Mutating a nanobody against a Brevibacterium death-on-curing family toxin

The target is a type II toxin-antitoxin system death-on-curing family toxin from Brevibacterium.

Target sequence: MTIVYLGVEDVIRIHDSEERSGVRDRGILESAVEAPKGGFGGQEYYESLIEKAAALMRGLAQGHPFVDGNKRCAWLSAIVFLQLNDVSIVADQKIAAEFVEITVVKNRGSIAEIAGFLNRHQVLS

Starting nanobody, numbered sequentially along the chain: EVQLVESGGGLVQAGGSLRLSCVASGIEGIGDFMAWYRQPPGNERDWVATILGDVPFYADSVKGRFTVSRDNAKNTLYLQMNSLEPEDTATYYCWDEDLNIWGQGTLVTVSS

This is the structural model for those sequences.
């Protein structure tokens, strides 16, 4: 099956649904949105859907492309990306917010750490 | 205490239409990120549609046939289901992402 990716406009609409502060750095936003497709020589860096979602979340949360609301936007974008690809994540919002704030941003969380968190909160389909 | 209550399910012939409603009880209303899931008999729960503010997203299997919408004044999430197929038979649940709560479900049965 073909993977459905979010575009820059999709991520902006997700952000704007909860926060209207605008884009701070378009280049960072574009890089974050394209991160899940990253690769070299026809080989993708992130082969699993969960790893791709982690790359998107990390790019948005750590890159800070919006004036405000980057952490929430990172979480929501990762969840919507996974939903579009038939993977559902369900987590308590206090736990999710703390994970993004502390592990992803403050502690510069790795793809493996983020993917692990998402995988542990995956609902069976 | 906030509860979500789905309604509008029932028996319908293939090709028919139904409109599901999900009403939030309590003073808070429905959240910004709302979703519909469905659980076919004997199977696991599948994602159907999400609405985030005014922005909808759909599973491939329902795209073009189902429409998710919201009416914040009535604290209600809707799912308009058209061109129903027997494979759409399931219990349909609404989910509020912010509160992480589910409704009790409403059964939709599509006969051939």
């Amino acid at each position: 099956m073909t993977i459905v990716y979010l575009g820059v406009e999709d991520v902006i609409r997700i952000h704007d649904s909860e926060e209207r502060s605008g884009v701070r750095d378009r280049g960072i936003l574009e890089s974050a949105v394209e991160a899940p497709k990253g690769g070299f020589g026809g080989q993708e860096y992130y082969e699993s859907l969960i790893e791709k979602a982690a790359a998107l979340m990390r790019g948005l949360a750590q890159g800070h492309p919006f004036v405000d609301g980057n952490k929430r936007c990172a979480w929501l974008s990762a969840i919507v990306f996974l939903q579009l690809n038939d993977v559902s994540i369900v987590a308590d919002q206090k736990i999710a917010a703390e994970f993004v704030e502390i592990t992803v941003v403050k502690n510069r969380g790795s793809i493996a750490e983020i993917a692990g968190f998402l995988n542990r909160h995956q609902v069976l389909s | 205490e906030v509860q979500l209550v789905e309604s509008g399910g029932g028996l319908v012939q293939a090709g028919g239409s139904l409109r599901l409603s999900c009403v939030a009880s309590g003073i808070e209303g429905i959240g910004d990120f709302m979703a519909w899931y469905r659980q076919p008999p004997g199977n696991e729960r599948d994602w159907v549609a999400t609405i985030l503010g005014d922005v909808p997203f759909y599973a491939d299997s329902v795209k073009g046939r189902f429409t998710v919408s919201r009416d914040n004044a009535k604290n209600t999430l809707y799912l308009q289901m058209n061109s129903l197929e027997p494979e759409d038979t399931a219990t349909y649940y609404c989910w509020d992402e912010d509160l992480n709560i589910w409704g009790q479900g409403t059964l939709v049965t599509v006969s051939s």

Every structure and binding outcome here is a computed prediction, and none has been measured at the bench.

The first mutant is F33L + Y58F, with the starting nanobody as the incumbent. F33 in CDR1 rests against target L76 and V80, while Y58 in CDR2 only grazes target L84. Introducing the pair is predicted to lower binding. L33 hardly reaches the ring's old partners, and F58 stays peripheral. In CDR3, D98 loses its salt bridge to target R72 and N100 picks up target A91. Poorer filling at 33 is the likely cause, though the two mutations are not separated.

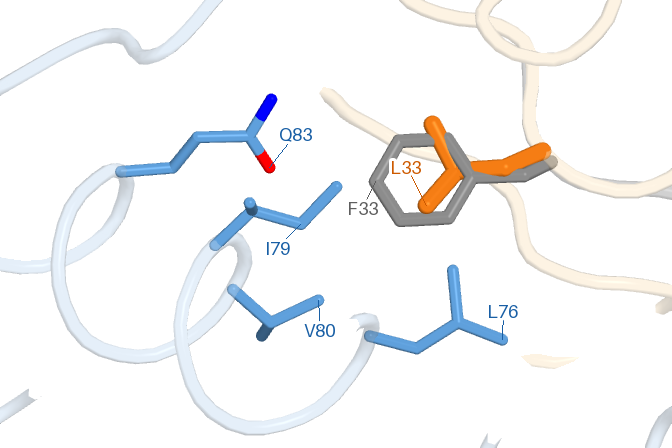
F33L beside target L76, I79, V80 and Q83, with the old side chain gray, the new one orange and target residues blue. Each close-up shows one of several predicted models, with close polar atoms joined by dashes; the description keeps to bonds found in a majority of the models.

D32G removes a CDR1 aspartate that lies against target E18, putting two negative charges close together. Versus the incumbent, this mutant is predicted to be an equally good binder, and a tie leaves the incumbent in place. G32 has no lasting contact with the target. Relief from repulsion may offset the lost packing, or both may be minor.

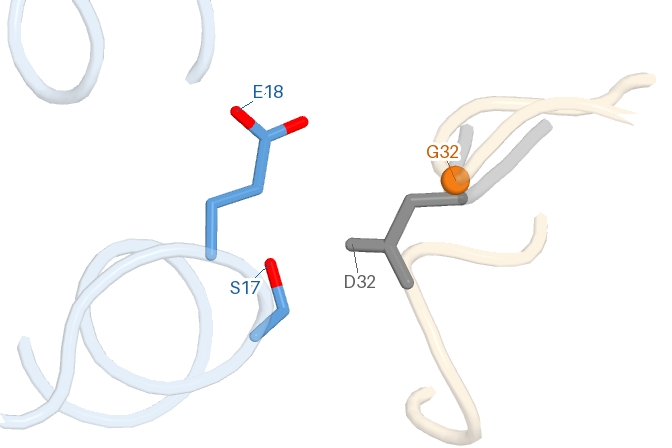
D32G with target S17 and E18.

L52M changes a CDR2 leucine that sits among target I14, S17 and L76. The predicted change in binding is a decrease. Methionine keeps target I14 and L76 but gives up S17. Both side chains are hydrophobic, so the difference may come from shape and from the cost of holding a more flexible chain still.

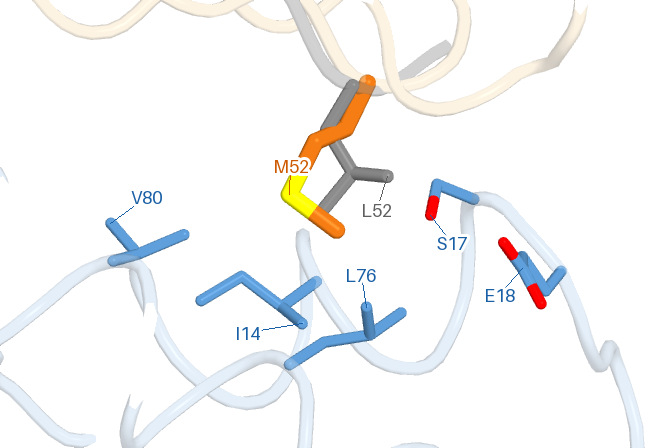
L52M with target I14, S17, E18, L76 and V80.

N100M replaces a CDR3 asparagine that only brushes target V90, A91 and D92. Against the incumbent, it loses heavily on predicted affinity. The nanobody can no longer be placed reliably on the target, so there are no new contacts to read. The light original contacts don't explain so large a loss, though the asparagine might help shape CDR3.

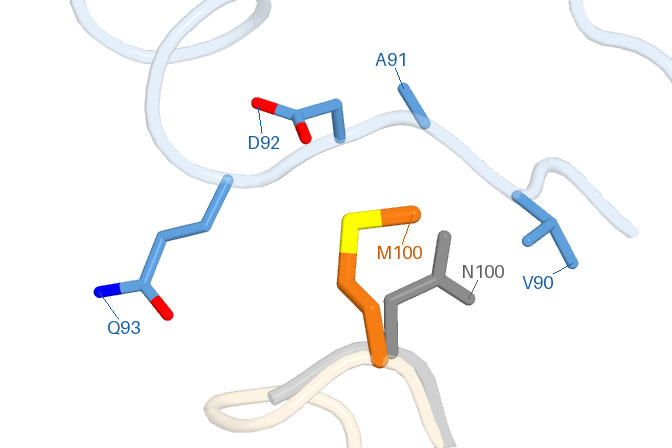
N100M with target V90, A91, D92 and Q93.

D98A takes away the CDR3 carboxylate that forms a salt bridge with target R72. Introducing it is expected to leave binding intact. A98 makes only glancing contact with target R72 and Q93. The bridge seems to be worth little, perhaps because the neighboring binder residue E97 already pairs with the same arginine.

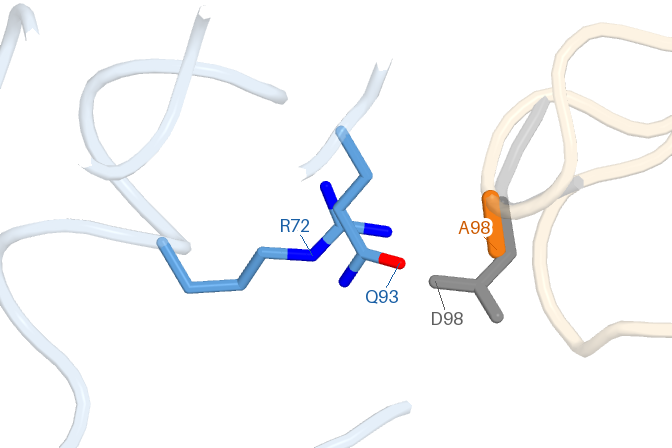
D98A with target R72 and Q93.

F33Y + G53S adds a hydroxyl to the ring lying on target L76 and V80, and a side chain to a CDR2 glycine that skims target S17. This mutant is predicted to be a much weaker binder than the incumbent. Y33 contacts target L76 and I79 and hydrogen bonds to Q83, while S53 settles against target S17 and binder L52 loses that contact. Burying a hydroxyl or restricting a flexible glycine could each cost more than the new hydrogen bond returns.

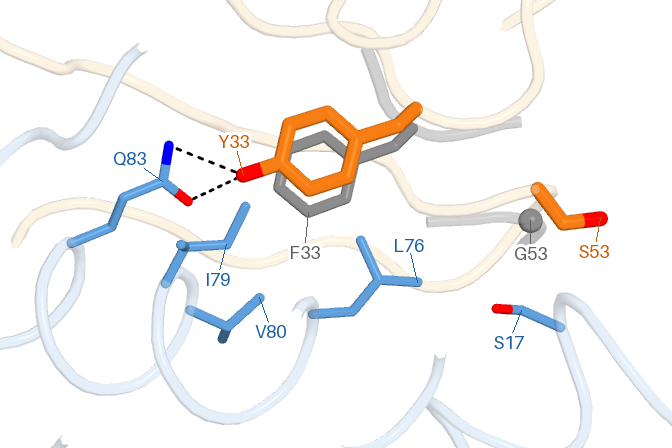
F33Y + G53S with target S17, L76, I79, V80 and Q83.

V55L + D98K lengthens a CDR2 valine that leans on target R13 and reverses the charge of the aspartate paired with target R72. The computed change in binding is a large increase, and this becomes the incumbent. L55 reaches target I14 as well as R13, while K98 gives up the salt bridge and just grazes target Q93. Binder N100 gains contact with target D92, and binder W102 with target V90. In exchange, binder F33 leaves target V80, and framework Y37 loses its hydrogen bonds to target Q83 and S88. Better hydrophobic coverage by leucine is a plausible reason, but this pair alone can't assign the credit.

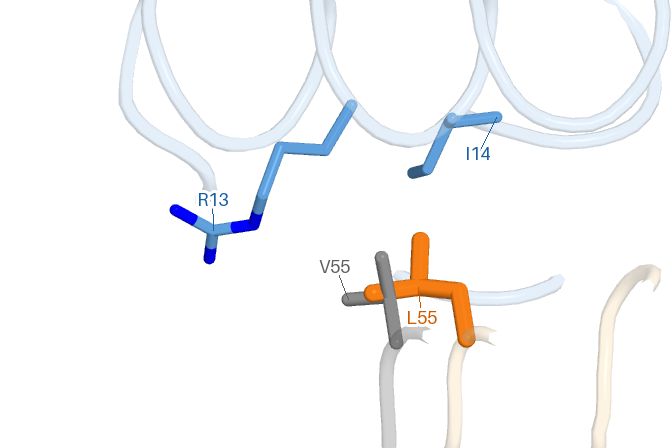
V55L with target R13 and I14.

Made on the V55L + D98K incumbent, L55T puts a short polar residue in place of the leucine spanning target R13 and I14. It loses on predicted affinity by a wide margin. T55 holds only target R13. Other contacts shuffle too, with binder F33 moving from target I79 to V80 and Q83, and binder L52 letting go of target L76. Threonine probably lacks the nonpolar reach to cover target I14.

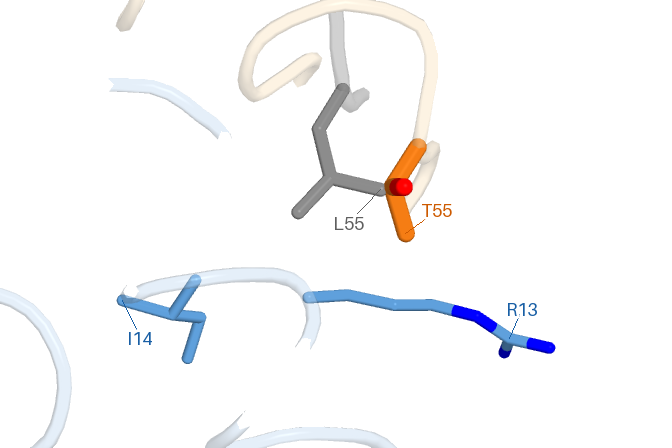
L55T with target R13 and I14.

L52D + Y58W puts an acid where leucine contacts target I14 and L76, and enlarges the ring near target L84. Introducing both is predicted to lower binding sharply. No dependable binding geometry emerges. A carboxylate is costly to strip of water against a hydrophobic patch, which makes L52D the natural suspect, though the tryptophan may contribute.

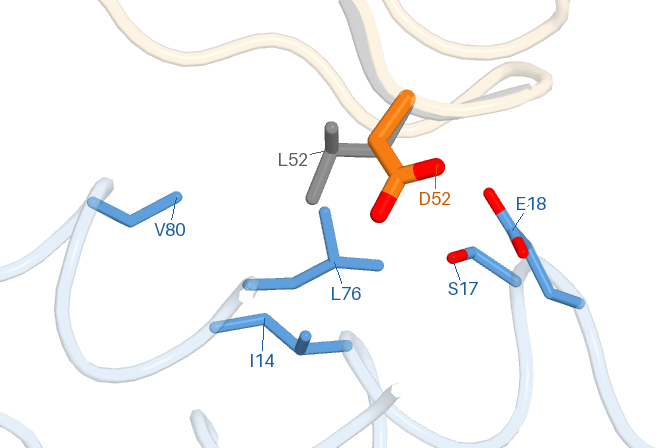
L52D, laid onto the incumbent's pose, with target I14, S17, E18, L76 and V80.

F33V + T50N shrinks the ring that now lies on target L76 and I79 and changes the CDR2 threonine that hydrogen bonds to target Q83. Versus the incumbent, this is the weaker binder in the prediction. V33 has only faint contact with target E18, R72 and L76. N50 keeps the bond to target Q83, while binder N100 loses one to target D92. Lost aromatic packing looks costly, but either mutation could be responsible.

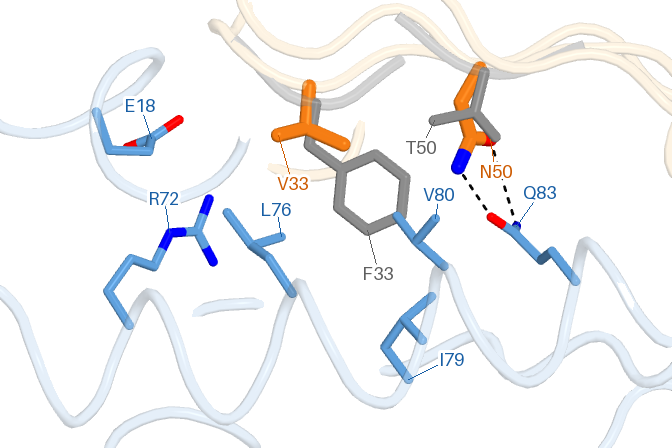
F33V + T50N with target E18, R72, L76, I79, V80 and Q83.

L52I + E97N moves the branch point of the residue on target I14 and L76, and replaces a CDR3 glutamate that forms a salt bridge with target R72, hydrogen bonds to W75 and lies against Q93. The modelled change in binding is a large decrease. I52 merely skims target I14, S17 and V80, and N97 does the same with target I79 and Q93. Binder L55 also slips off target I14. A shorter, neutral amide probably can't do the glutamate's polar work, but CDR2 packing suffers at the same time, so the blame can't be divided.

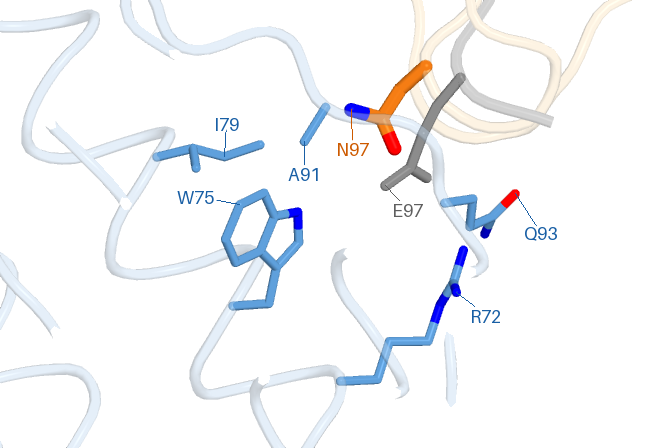
E97N with target R72, W75, I79, A91 and Q93.

L55V returns the leucine on target R13 and I14 to the starting valine while keeping K98. Against the incumbent, it loses badly on computed affinity. V55 retains target R13 but not I14, and binder W102 comes away from target V90. This isolates position 55: D98K without the leucine does not sustain the earlier gain. Valine and threonine both fall short, which points to reach mattering beyond polarity alone.

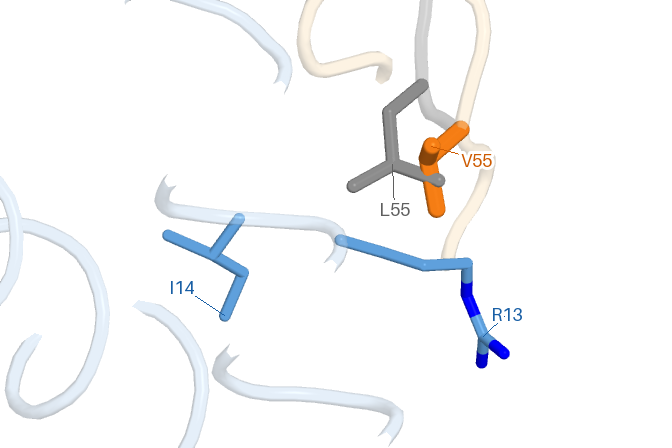
L55V with target R13 and I14.

T50N now appears by itself, replacing the threonine bonded to target Q83. Introducing it is expected to lower binding. Asparagine still makes that hydrogen bond, and binder Y37 adds another to the same target residue, but binder N100 again loses its bond to target D92. The local contacts don't explain the drop. Since T50N hurts alone, the earlier F33V + T50N result can't be pinned on F33V.

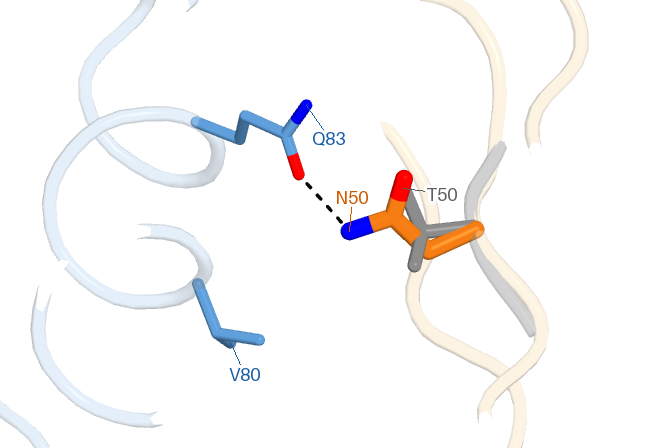
T50N with target V80 and Q83.

D32E + L52N lengthens the acid beside target E18 and puts an amide in place of the leucine on target I14 and L76. This mutant is predicted to bind about as well as the incumbent, which stays. E32 only brushes target S17 and E18. N52 hydrogen bonds to the backbone of target I14, and its own backbone bonds to target S17. Those bonds may make up for the lost hydrophobic packing, suggesting that a neutral polar residue of leucine's shape can also serve here.

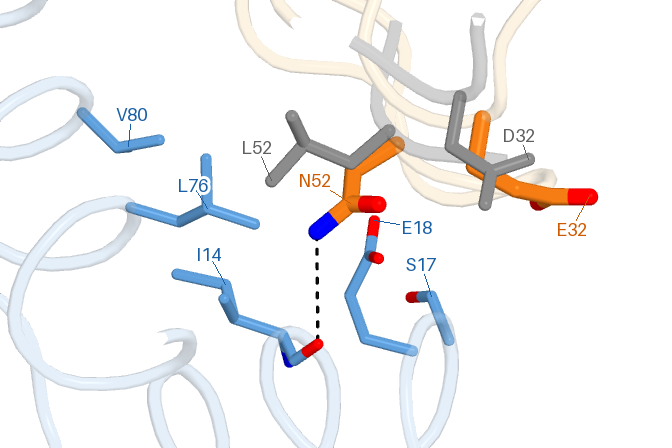
D32E + L52N with target I14, S17, E18, L76 and V80.

Y58D swaps the tyrosine at the edge of target L84 for a small acid. The predicted change in binding is essentially none, so the tyrosine stays. D58 is just as marginal a contact, which fits a position contributing little to the interface. Binder N100 loses its hydrogen bond to target D92 here too, so that loss alone is unlikely to explain the T50N result.

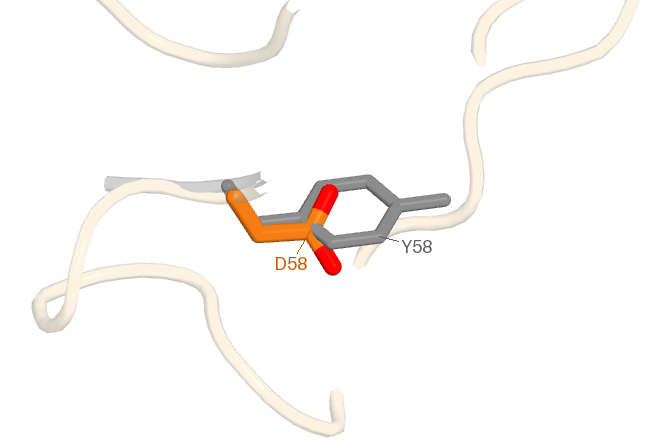
Y58D, with no target residue near enough to be drawn.

F33E + W95K puts charges in place of two aromatics, F33 on target L76 and I79 and the CDR3 tryptophan on target V90. Against the incumbent, the pair loses heavily on predicted affinity. The modelled complex is too uncertain to give contacts. Both mutations remove broad nonpolar surfaces and present a charge to hydrophobic target residues, so either could plausibly do the damage.

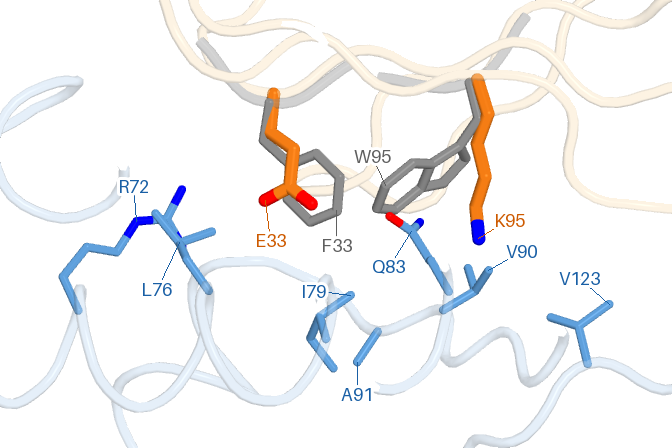
F33E + W95K, laid onto the incumbent's pose, with target R72, L76, I79, Q83, V90, A91 and V123.

L99D changes a CDR3 leucine that has no consistent contact with the target. Introducing it is predicted to raise binding, and it joins V55L + D98K in the incumbent. D99 itself only grazes target D92, another acid, so direct attraction is an unlikely explanation. Around it, binder E97 gains a backbone-to-backbone hydrogen bond with target Q93, and binder N100 settles onto target A91 while losing its bond to D92. Binder Y37 also regains its bond to target S88. An aspartate comfortable in water may let CDR3 sit better along this target loop.

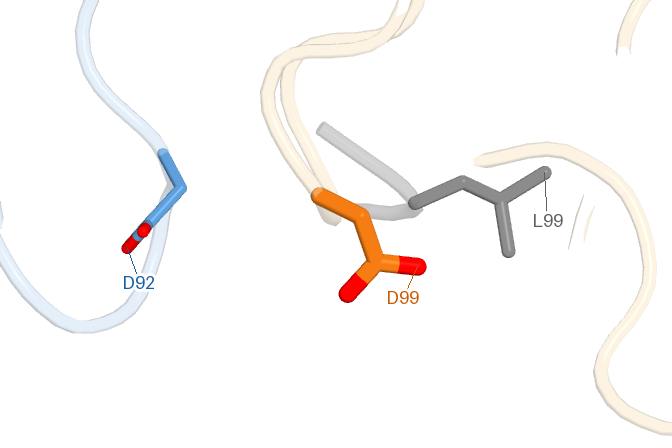
L99D with target D92.

On the V55L + D98K + L99D incumbent, K98L replaces a lysine in light contact with target D92 and Q93. This mutant is expected to be the far weaker binder. L98 actually makes closer contact with target Q93, so the contacts don't account for the result. Aspartate and alanine tie at this position in the starting design, which argues against a simple need for charge. Perhaps a bulky hydrophobe disturbs the loop, or lysine now helps offset the nearby acids, binder D99 and target D92.

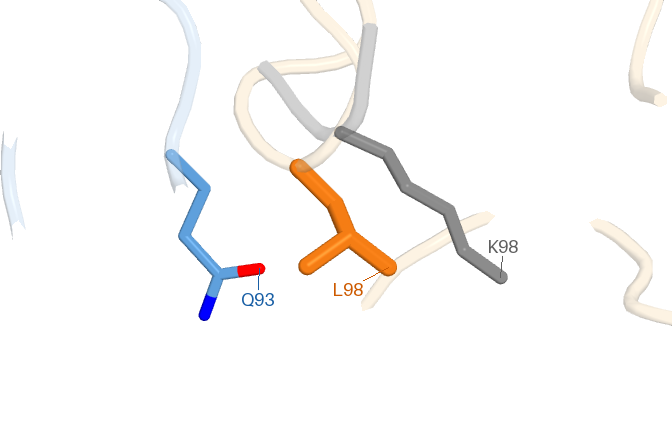
K98L with target Q93.

D32N neutralizes the aspartate lying against target E18 while keeping its size. The computed change in binding is about nil, and the incumbent stays. N32 keeps the packing and replaces the repulsion with a hydrogen bond to target E18. That looks like better chemistry, but together with the glycine result it suggests this contact carries little weight.

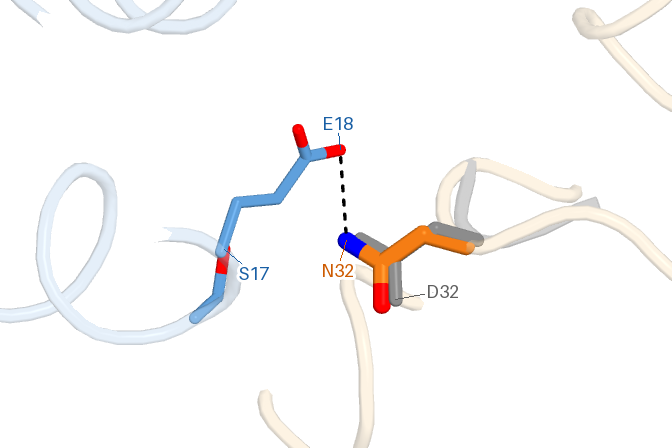
D32N with target S17 and E18.

The best design overall is V55L + D98K + L99D, which has a confidently modelled interface and is predicted to bind far better than the starting nanobody.

Final sequence: EVQLVESGGGLVQAGGSLRLSCVASGIEGIGDFMAWYRQPPGNERDWVATILGDLPFYADSVKGRFTVSRDNAKNTLYLQMNSLEPEDTATYYCWDEKDNIWGQGTLVTVSS

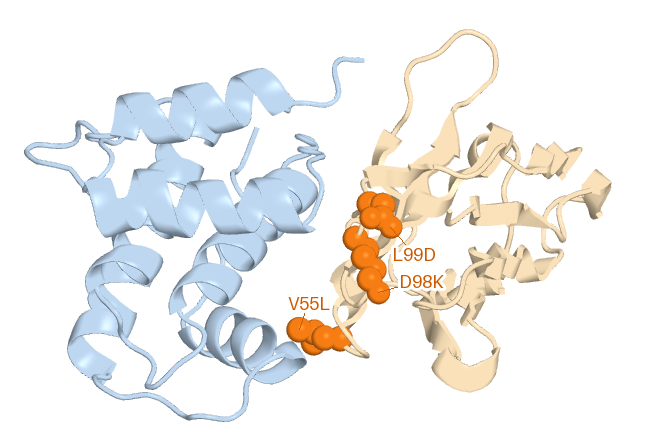
The whole final complex, with the target pale blue, the binder pale orange and the side chains of V55L + D98K + L99D as orange spheres.

For this target, the predictions favor a binder that covers the hydrophobic helical surface formed by target I14, L76, I79 and V80. The clearest preference is leucine at binder 55, which reaches both target R13 and I14 where valine and threonine do not. Phenylalanine is favored at binder 33, although every replacement comes with a second mutation. Binder 52 suits leucine over methionine, with a hydrogen-bonding asparagine as a possible alternative, seen only alongside D32E. Binder W47 on target Q83 and L84, binder F57 on target I14 and V80, and binder W95 on target V90 supply further aromatic packing, but none is tested alone.

On the polar side, the predictions favor threonine over asparagine at binder 50, facing target Q83. They also support keeping binder E97 for target R72, W75 and Q93, though that rests on its contacts and one double mutant. The CDR3 stretch beside target A91 to Q93 does best with polar side chains, namely binder K98, D99 and N100, while binder 32 and 58 look tolerant. The things to avoid are bulky hydrophobes at binder 98 to 100, short side chains at binder 55 and, probably, charges facing the target's hydrophobic patches.